User: How can a binder cover a protein surface where oily side chains sit among charges that are costly to take out of water? The target is a bacterial MarR family transcriptional regulator, and the binder is a helical minibinder of 74 residues.

Target: MTNDEIPEDVKRLISDRIDSVAQLEAIVLLHASPEQEWRLETVASRLYVSPRDATELLAILRQRGLLVASGDTEVVYRYGPSSDELARTVDRLVETYKQRLIPITKLIHSKPSRNVQRFADAFIMRRDG

Starting binder: MRKKKLSKLSKEEKEEIKRDIRMVARRIVYEDEEKAFEFLDELAEYYKEIDPELYDVLLEVKKEFKREIKARKQ

Computed backbone of the complex, before any changes:
């Protein structure tokens, strides 16, 4: 009888760095092939989102230390957590999400900061996190 | 602190949630149709008390996927 299977570090990672299920889906996609470099259009196609949405998702995830970007003329992204501890927590997030899809989705959608962020300064001017 | 948002998601929030849920369901439907339908049912039920308009939208998403799955089996 397991009534709570979301680890606390996974909950904190979601709270701190994951604003949307689309961001998590992008993490899952790139995490599955960590050596692969992805163009924005390929990510947009695989996630069924517009290129504009994919640009925003990838930029936020890079800014938050979950992906790395390279290239000048055509930017490519790959999975790349900024520390070993973050990498281990993301591994647990991905595994937890696969096993507990509905609870993780509900957790992300219930975040108060997600709703407040959209009202106050959507996309905005403040860069800290 | 949660005073003013006593009730509703904005149109933009609902569109984002709809997009999120379609994205997840579309990813899993190719591997496990029952899991995809369970996901849609559970998320629609979750939103039923939060935002009835979004609940209705998610029911439409579920119907769309049911038709797509049925058509693929033909």
């Amino acid at each position: 009888m397991t009534n709570d299977e979301i680890p606390e570090d996974v909950k904190r990672l979601i709270s701190d760095r994951i604003d949307s299920v689309a961001q998590l889906e992008a993490i899952v996609l790139l995490h599955a092939s960590p050596e692969q470099e992805w163009r924005l259009e390929t990510v947009a196609s695989r996630l069924y989102v517009s290129p504009r949405d994919a640009t925003e998702l990838l930029a936020i995830l890079r800014q938050r230390g979950l992906l790395v970007a390279s290239g000048d003329t055509e930017v490519v992204y790959r999975y790349g957590p900024s520390s070993d501890e973050l990498a281990r927590t993301v591994d647990r997030l991905v595994e937890t999400y696969k096993q507990r899809l509905i609870p993780i989705t509900k957790l992300i959608h219930s975040k108060p900061s997600r709703n407040v962020q959209r009202f106050a300064d959507a996309f905005i001017m403040r860069r800290d996190g | 602190m949660r005073k003013k948002k006593l009730s509703k998601l904005s149109k933009e929030e609902k569109e984002e949630i709809k997009r999120d849920i379609r994205m997840v369901a579309r990813r899993i439907v190719y591997e496990d149709e029952e899991k995809a339908f369970e996901f849609l049912d559970e998320l629609a039920e979750y939103y039923k008390e939060i935002d009835p308009e979004l609940y209705d939208v998610l029911l439409e998403v579920k119907k769309e996927f049911k038709r797509e799955i049925k058509a693929r089996k033909q």

Expert: It has to fit the oily patches while finding partners for any polar groups it buries. All structures and outcomes here are computed, and none is confirmed by experiment.

User: Binder Tyr30, in helix 1, only grazes target Tyr48. Would skipping Tyr30→Met mean missing a better binder?

Expert: No, predicted binding is about the same, so the start remains the best design so far. Methionine finds no lasting contact, suggesting a peripheral position.

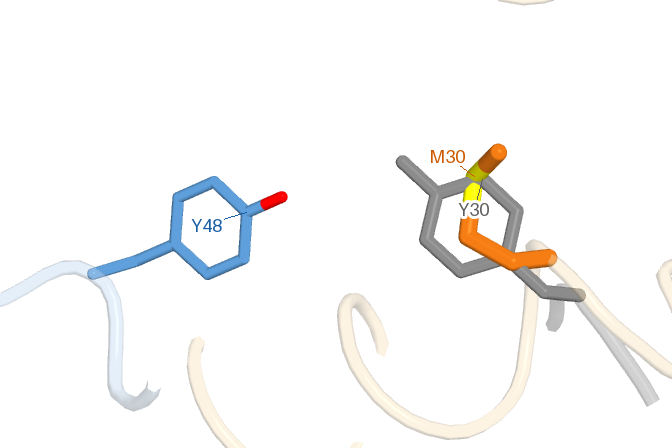
Tyr30→Met is shown with the old side chain gray, the new one orange and target Tyr48 blue. The close-ups each come from a single predicted structure, whose polar contacts are dashed; the discussion ignores those that don't recur across predictions.

User: Ile17, in the binder's helix 1, rests against target His109. Does Ile17→Leu strengthen or weaken the complex?

Expert: It greatly weakens the modelled complex. Leucine still touches His109, so the contacts don't explain the loss.

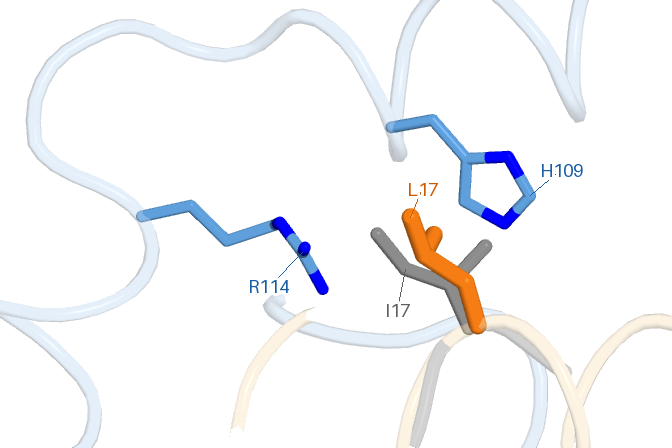
Ile17→Leu is shown with target His109 and Arg114.

User: Binder Ile21, a turn along, also meets target His109. Does Ile21→Pro make the binder stick better?

Expert: No, predicted binding is far worse, with no reliable placement on the target. Proline lacks a backbone NH and probably disrupts helix 1.

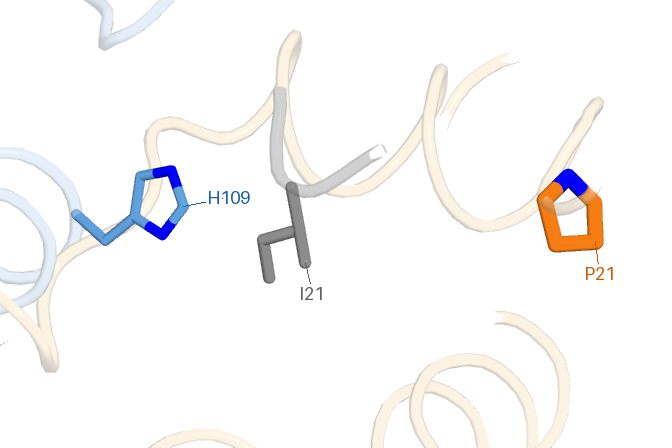
Ile21→Pro is overlaid on the earlier pose beside target His109.

User: Binder Ile17 and Tyr47 touch target His109, the helix 2 tyrosine also hydrogen-bonding to it, while binder Arg26 lies against target Tyr48. Should I keep Ile17→Thr/Arg26→Asp/Tyr47→Val?

Expert: No, drop it; predicted binding falls sharply. No clear binding mode emerges. The shorter side chains may lose those contacts, but their effects can't be separated.

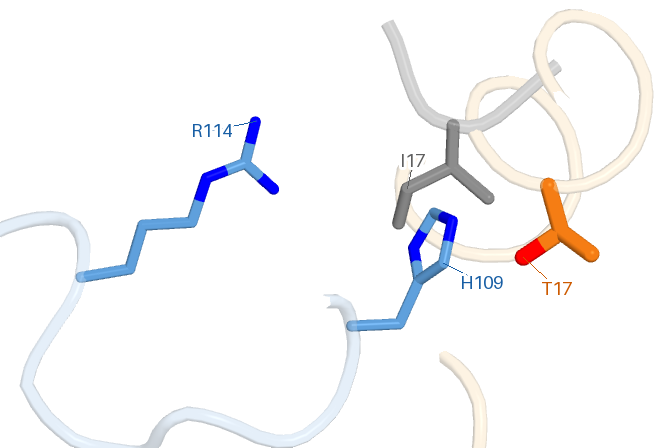
Ile17→Thr is shown with target His109 and Arg114.

User: In helix 1, binder Asp20 pairs with target Arg114 and hydrogen-bonds to His109 and the backbone of Val21 and Ala22. Binder Met23 contacts target Ala22, Glu25 and Leu47. Does Asp20→Asn/Met23→His/Arg26→Ile strengthen or weaken the complex?

Expert: It weakens it severely in the prediction, leaving the placement uncertain. Losing aspartate's charge could matter, though this step doesn't isolate it.

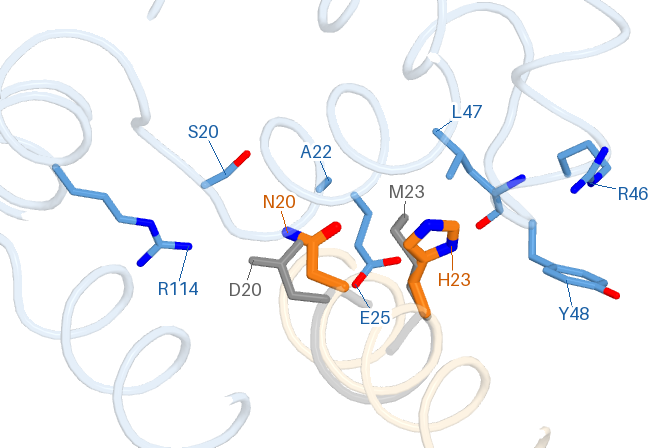
Asp20→Asn/Met23→His is overlaid on the earlier pose near target Ala22, Glu25, Leu47 and Arg114.

User: Back beside target His109, does Ile17→Trp improve the grip?

Expert: No, expected binding is much worse, without a dependable pose. Since leucine also fares badly, the position may need isoleucine's particular shape.

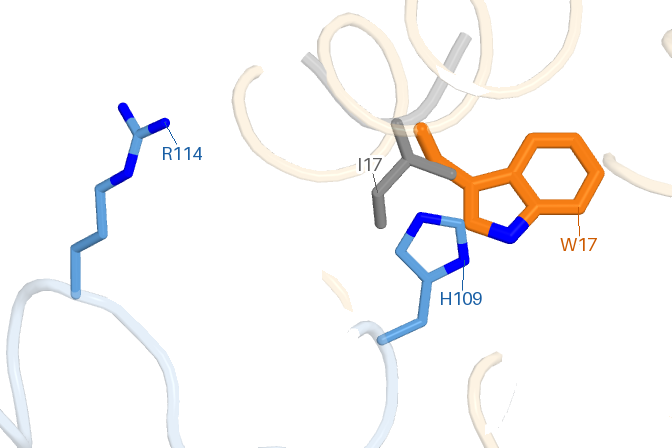
Ile17→Trp is shown with target His109 and Arg114.

User: Binder Leu43, in helix 2, touches target Ile102 and Thr105. Would I miss anything by dropping Leu43→Tyr?

Expert: No, predicted binding declines. Tyrosine keeps only Thr105, and binder Tyr47 loses its hydrogen bond to target His109, although binder Arg27 gains contact with target Val28. The ring may nudge helix 2 aside.

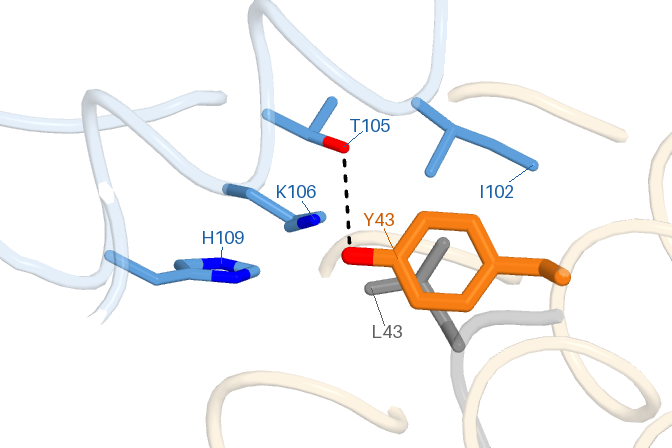
Leu43→Tyr is shown with target Ile102, Thr105, Lys106 and His109.

User: Binder Arg27, in helix 1, forms a salt bridge with target Glu25. Does Arg27→Tyr tighten or loosen the complex?

Expert: It loosens the computed complex drastically, and no trustworthy arrangement appears. A neutral ring probably leaves Glu25's charge uncompensated.

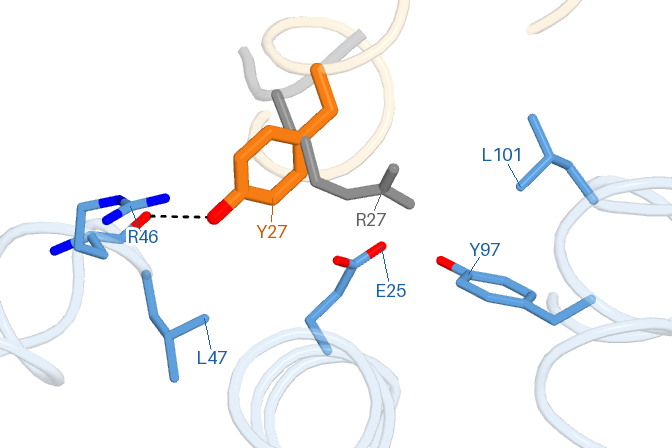
Arg27→Tyr is shown with target Glu25, Tyr97 and Leu101.

User: Does Met23→Trp, facing target Ala22, Glu25 and Leu47, help the binder stick?

Expert: No, predicted binding is far poorer, with no settled pose. A rigid indole may not fit where flexible methionine does.

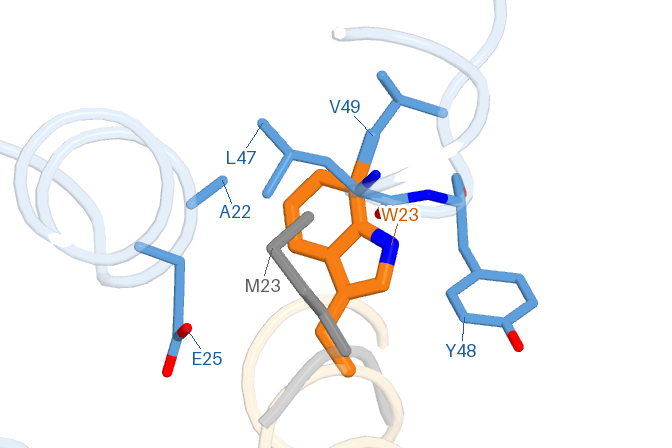
Met23→Trp is shown with target Ala22, Glu25 and Leu47.

User: Binder Glu42, in helix 2, leans on target Ile102. Would omitting Glu42→Lys cost me a better binder?

Expert: No, it is predicted to bind about equally, so glutamate stays. Lysine also reaches Ile102, suggesting that either carbon chain serves, whatever its charge.

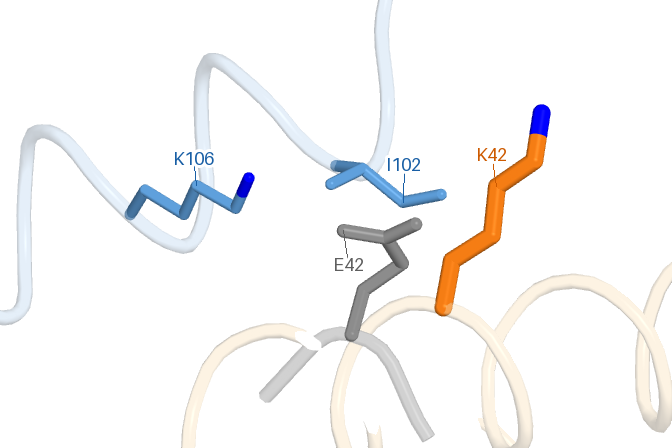
Glu42→Lys is shown with target Ile102 and Lys106.

User: Binder Arg27 pairs with target Glu25; in helix 2, Glu38 skims target Ile102 and Tyr46 meets target Lys106. Does Arg27→Asn/Glu38→Tyr/Tyr46→Gln strengthen or weaken binding?

Expert: It weakens predicted binding greatly, and the binder sits differently. Asparagine hydrogen-bonds to Glu25, while the other new residues lack steady contacts. The lost salt bridge is one plausible cause.

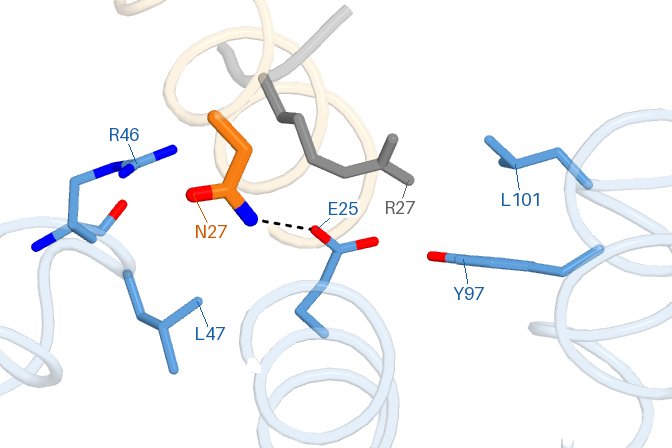
Arg27→Asn is shown with target Glu25, Tyr97 and Leu101.

User: Binder Val24, in helix 1, nestles against target Glu25 and Leu101. Does Val24→Phe hold on better?

Expert: No, modelled binding is much worse, and the pose is unresolved. There is probably too little room for a ring.

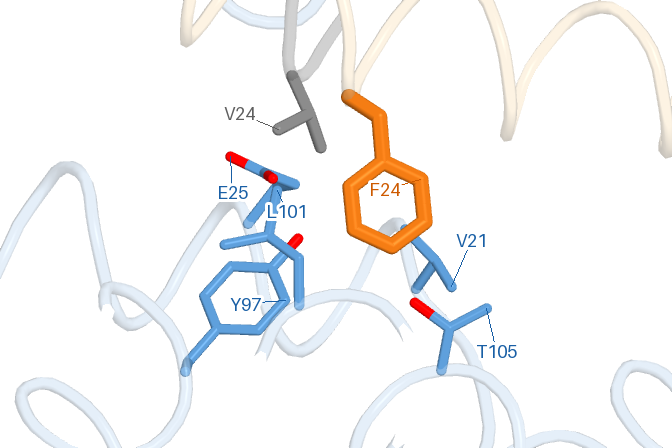
Val24→Phe is shown with target Glu25, Leu101 and Thr105.

User: Binder Phe39, in helix 2, covers target Leu101, Ile102 and Thr105. Is Phe39→Ile worth keeping?

Expert: No, expected binding drops. Isoleucine retains Leu101 and Ile102 but misses Thr105, presumably through its shorter reach.

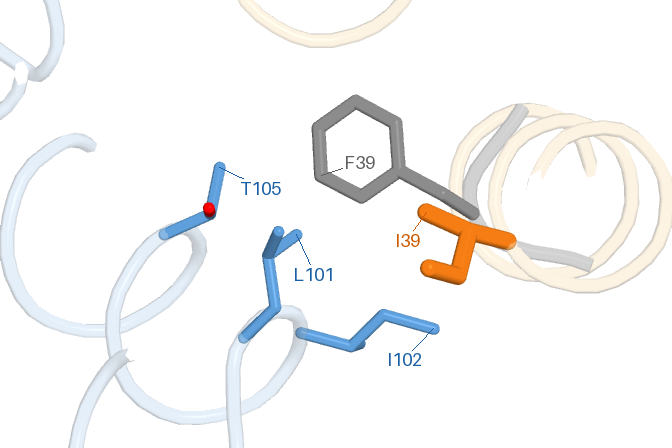
Phe39→Ile is shown with target Leu101, Ile102 and Thr105.

User: Does Ile21→Val, where isoleucine touches target His109, strengthen or weaken the complex?

Expert: It strengthens the predicted complex and becomes the best design so far. Valine has no persistent target contact, so contacts don't explain the gain. It may ease crowding while preserving the helix, as proline would not.

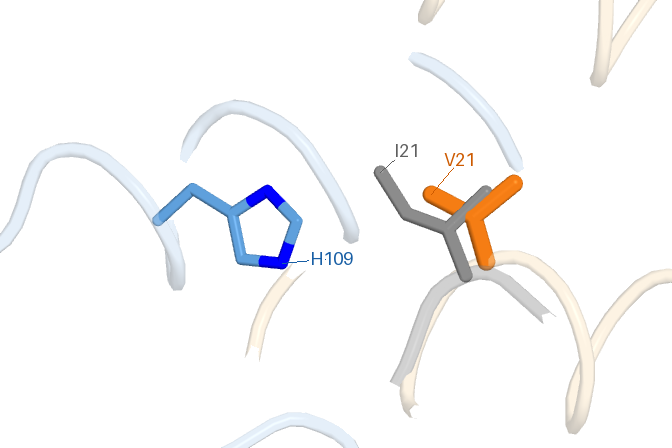
Ile21→Val is shown with target His109.

User: Binder Glu12, in helix 1, brushes target Arg118, while Glu38 and Phe39 face the patch around target Ile102. With the valine retained, does Glu12→Tyr/Glu38→Tyr/Phe39→Gly improve binding?

Expert: No, predicted binding is far worse, with no convincing placement. Glycine removes the ring and may destabilize helix 2, but the tyrosines could contribute too.

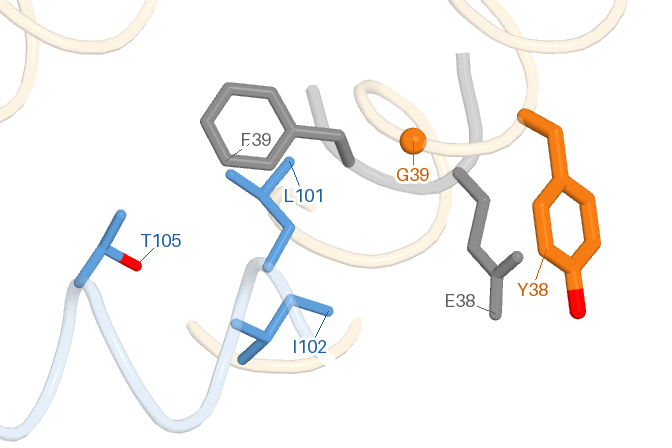
Glu38→Tyr/Phe39→Gly is shown with target Leu101, Ile102 and Thr105.

User: I'm tempted to drop Arg26→Lys, at the helix 1 contact with target Tyr48. Would I miss an improvement?

Expert: No, computed binding hardly changes, so it isn't adopted here. Lysine still lies against Tyr48, apparently an adequate substitute, though binder Lys35 stops packing against target Leu101.

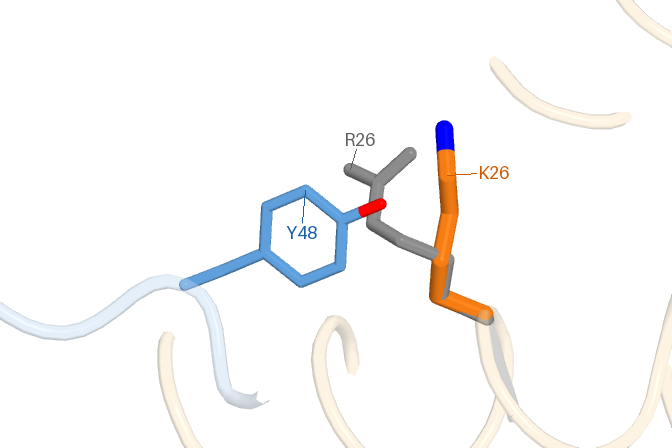
Arg26→Lys is shown with target Tyr48.

User: Binder Glu16, in helix 1, now forms salt bridges with target Arg114 and Arg118; binder Arg26 and Tyr46 touch target Tyr48 and Lys106, respectively. Does Glu16→Met/Arg26→Lys/Tyr46→Phe strengthen or weaken the complex?

Expert: It strengthens it in the prediction, and all three mutations carry forward. Methionine settles against target Ser20 and His109, while lysine and phenylalanine keep their predecessors' partners. Binder Asp20 gains contact with target Ser20 and recovers the starting design's backbone hydrogen bonds to Val21 and Ala22. Binder Lys35 lets go of target Lys98 and Leu101, and binder Leu43 of target Ile102.

Closer packing around the methionine may outweigh the lost salt bridges, but no single mutation can be credited.

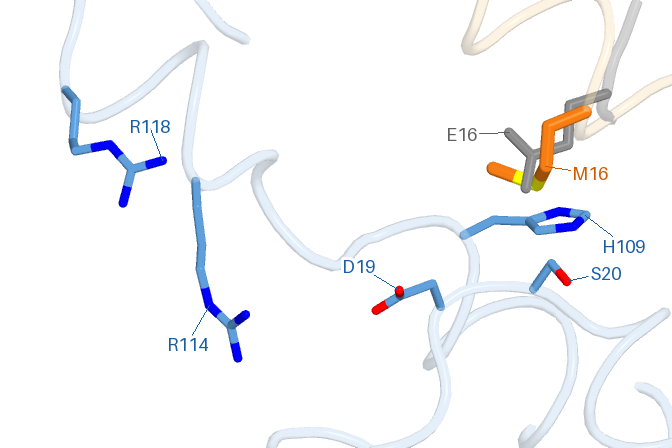
Glu16→Met is shown with target Ser20, His109, Arg114 and Arg118.

User: On that design, binder Glu38 just grazes target Ile102. Does Glu38→Arg make it stick better?

Expert: No, predicted binding stays roughly level, so glutamate remains. Arginine finds no stable partner, though binder Leu43 regains target Ile102. This position probably lies at the rim.

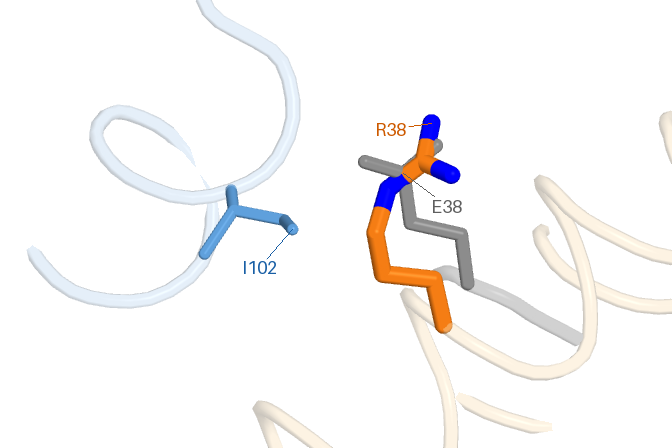
Glu38→Arg is shown with target Ile102.

User: Which design comes out best overall?

Expert: The one carrying Glu16→Met/Ile21→Val/Arg26→Lys/Tyr46→Phe. It is predicted to bind better than the start, with a confidently modelled interface.

Its sequence: MRKKKLSKLSKEEKEMIKRDVRMVAKRIVYEDEEKAFEFLDELAEFYKEIDPELYDVLLEVKKEFKREIKARKQ

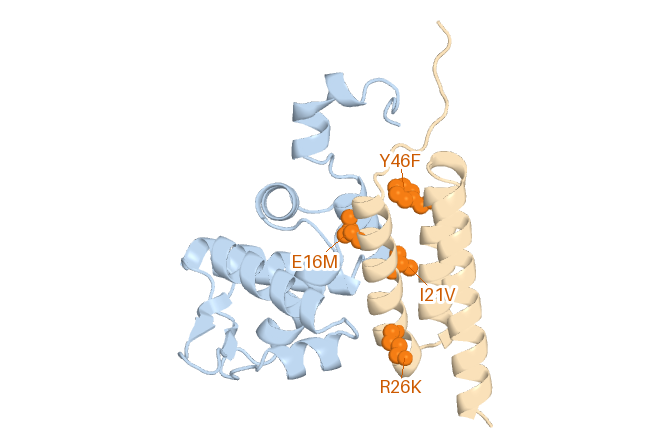
The final complex shows the target in pale blue and the binder in pale orange, with side chains that differ from the start as orange spheres.

User: What does this target want from a binder?

Expert: The predictions favor matched polar groups amid closely fitted hydrophobic side chains. On binder helix 1, that means Asp20 hydrogen-bonding to the target's backbone and His109, Arg27 pairing with target Glu25, and Arg19 with target Asp53. Of those, only Arg27 is tested alone. Around them, the favored binder residues are Met16 and branched Ile17 against target His109, flexible Met23, and compact valines at 21 and 24.

On binder helix 2, they favor aromatic Phe39 over target Leu101 and Thr105, with Leu43 alongside. The best design also has a ring at 46 against target Lys106 and Tyr47 hydrogen-bonding to target His109. Binder positions 26, 30, 38 and 42 tolerate the single mutations tried.

The predictions disfavor bulky rings at binder positions 17, 23, 24 and 43, proline within helix 1, a smaller side chain at 39 and loss of the positive charge at 27. Even conservative swaps need care, since merely moving the branch point at 17 sharply lowers predicted binding.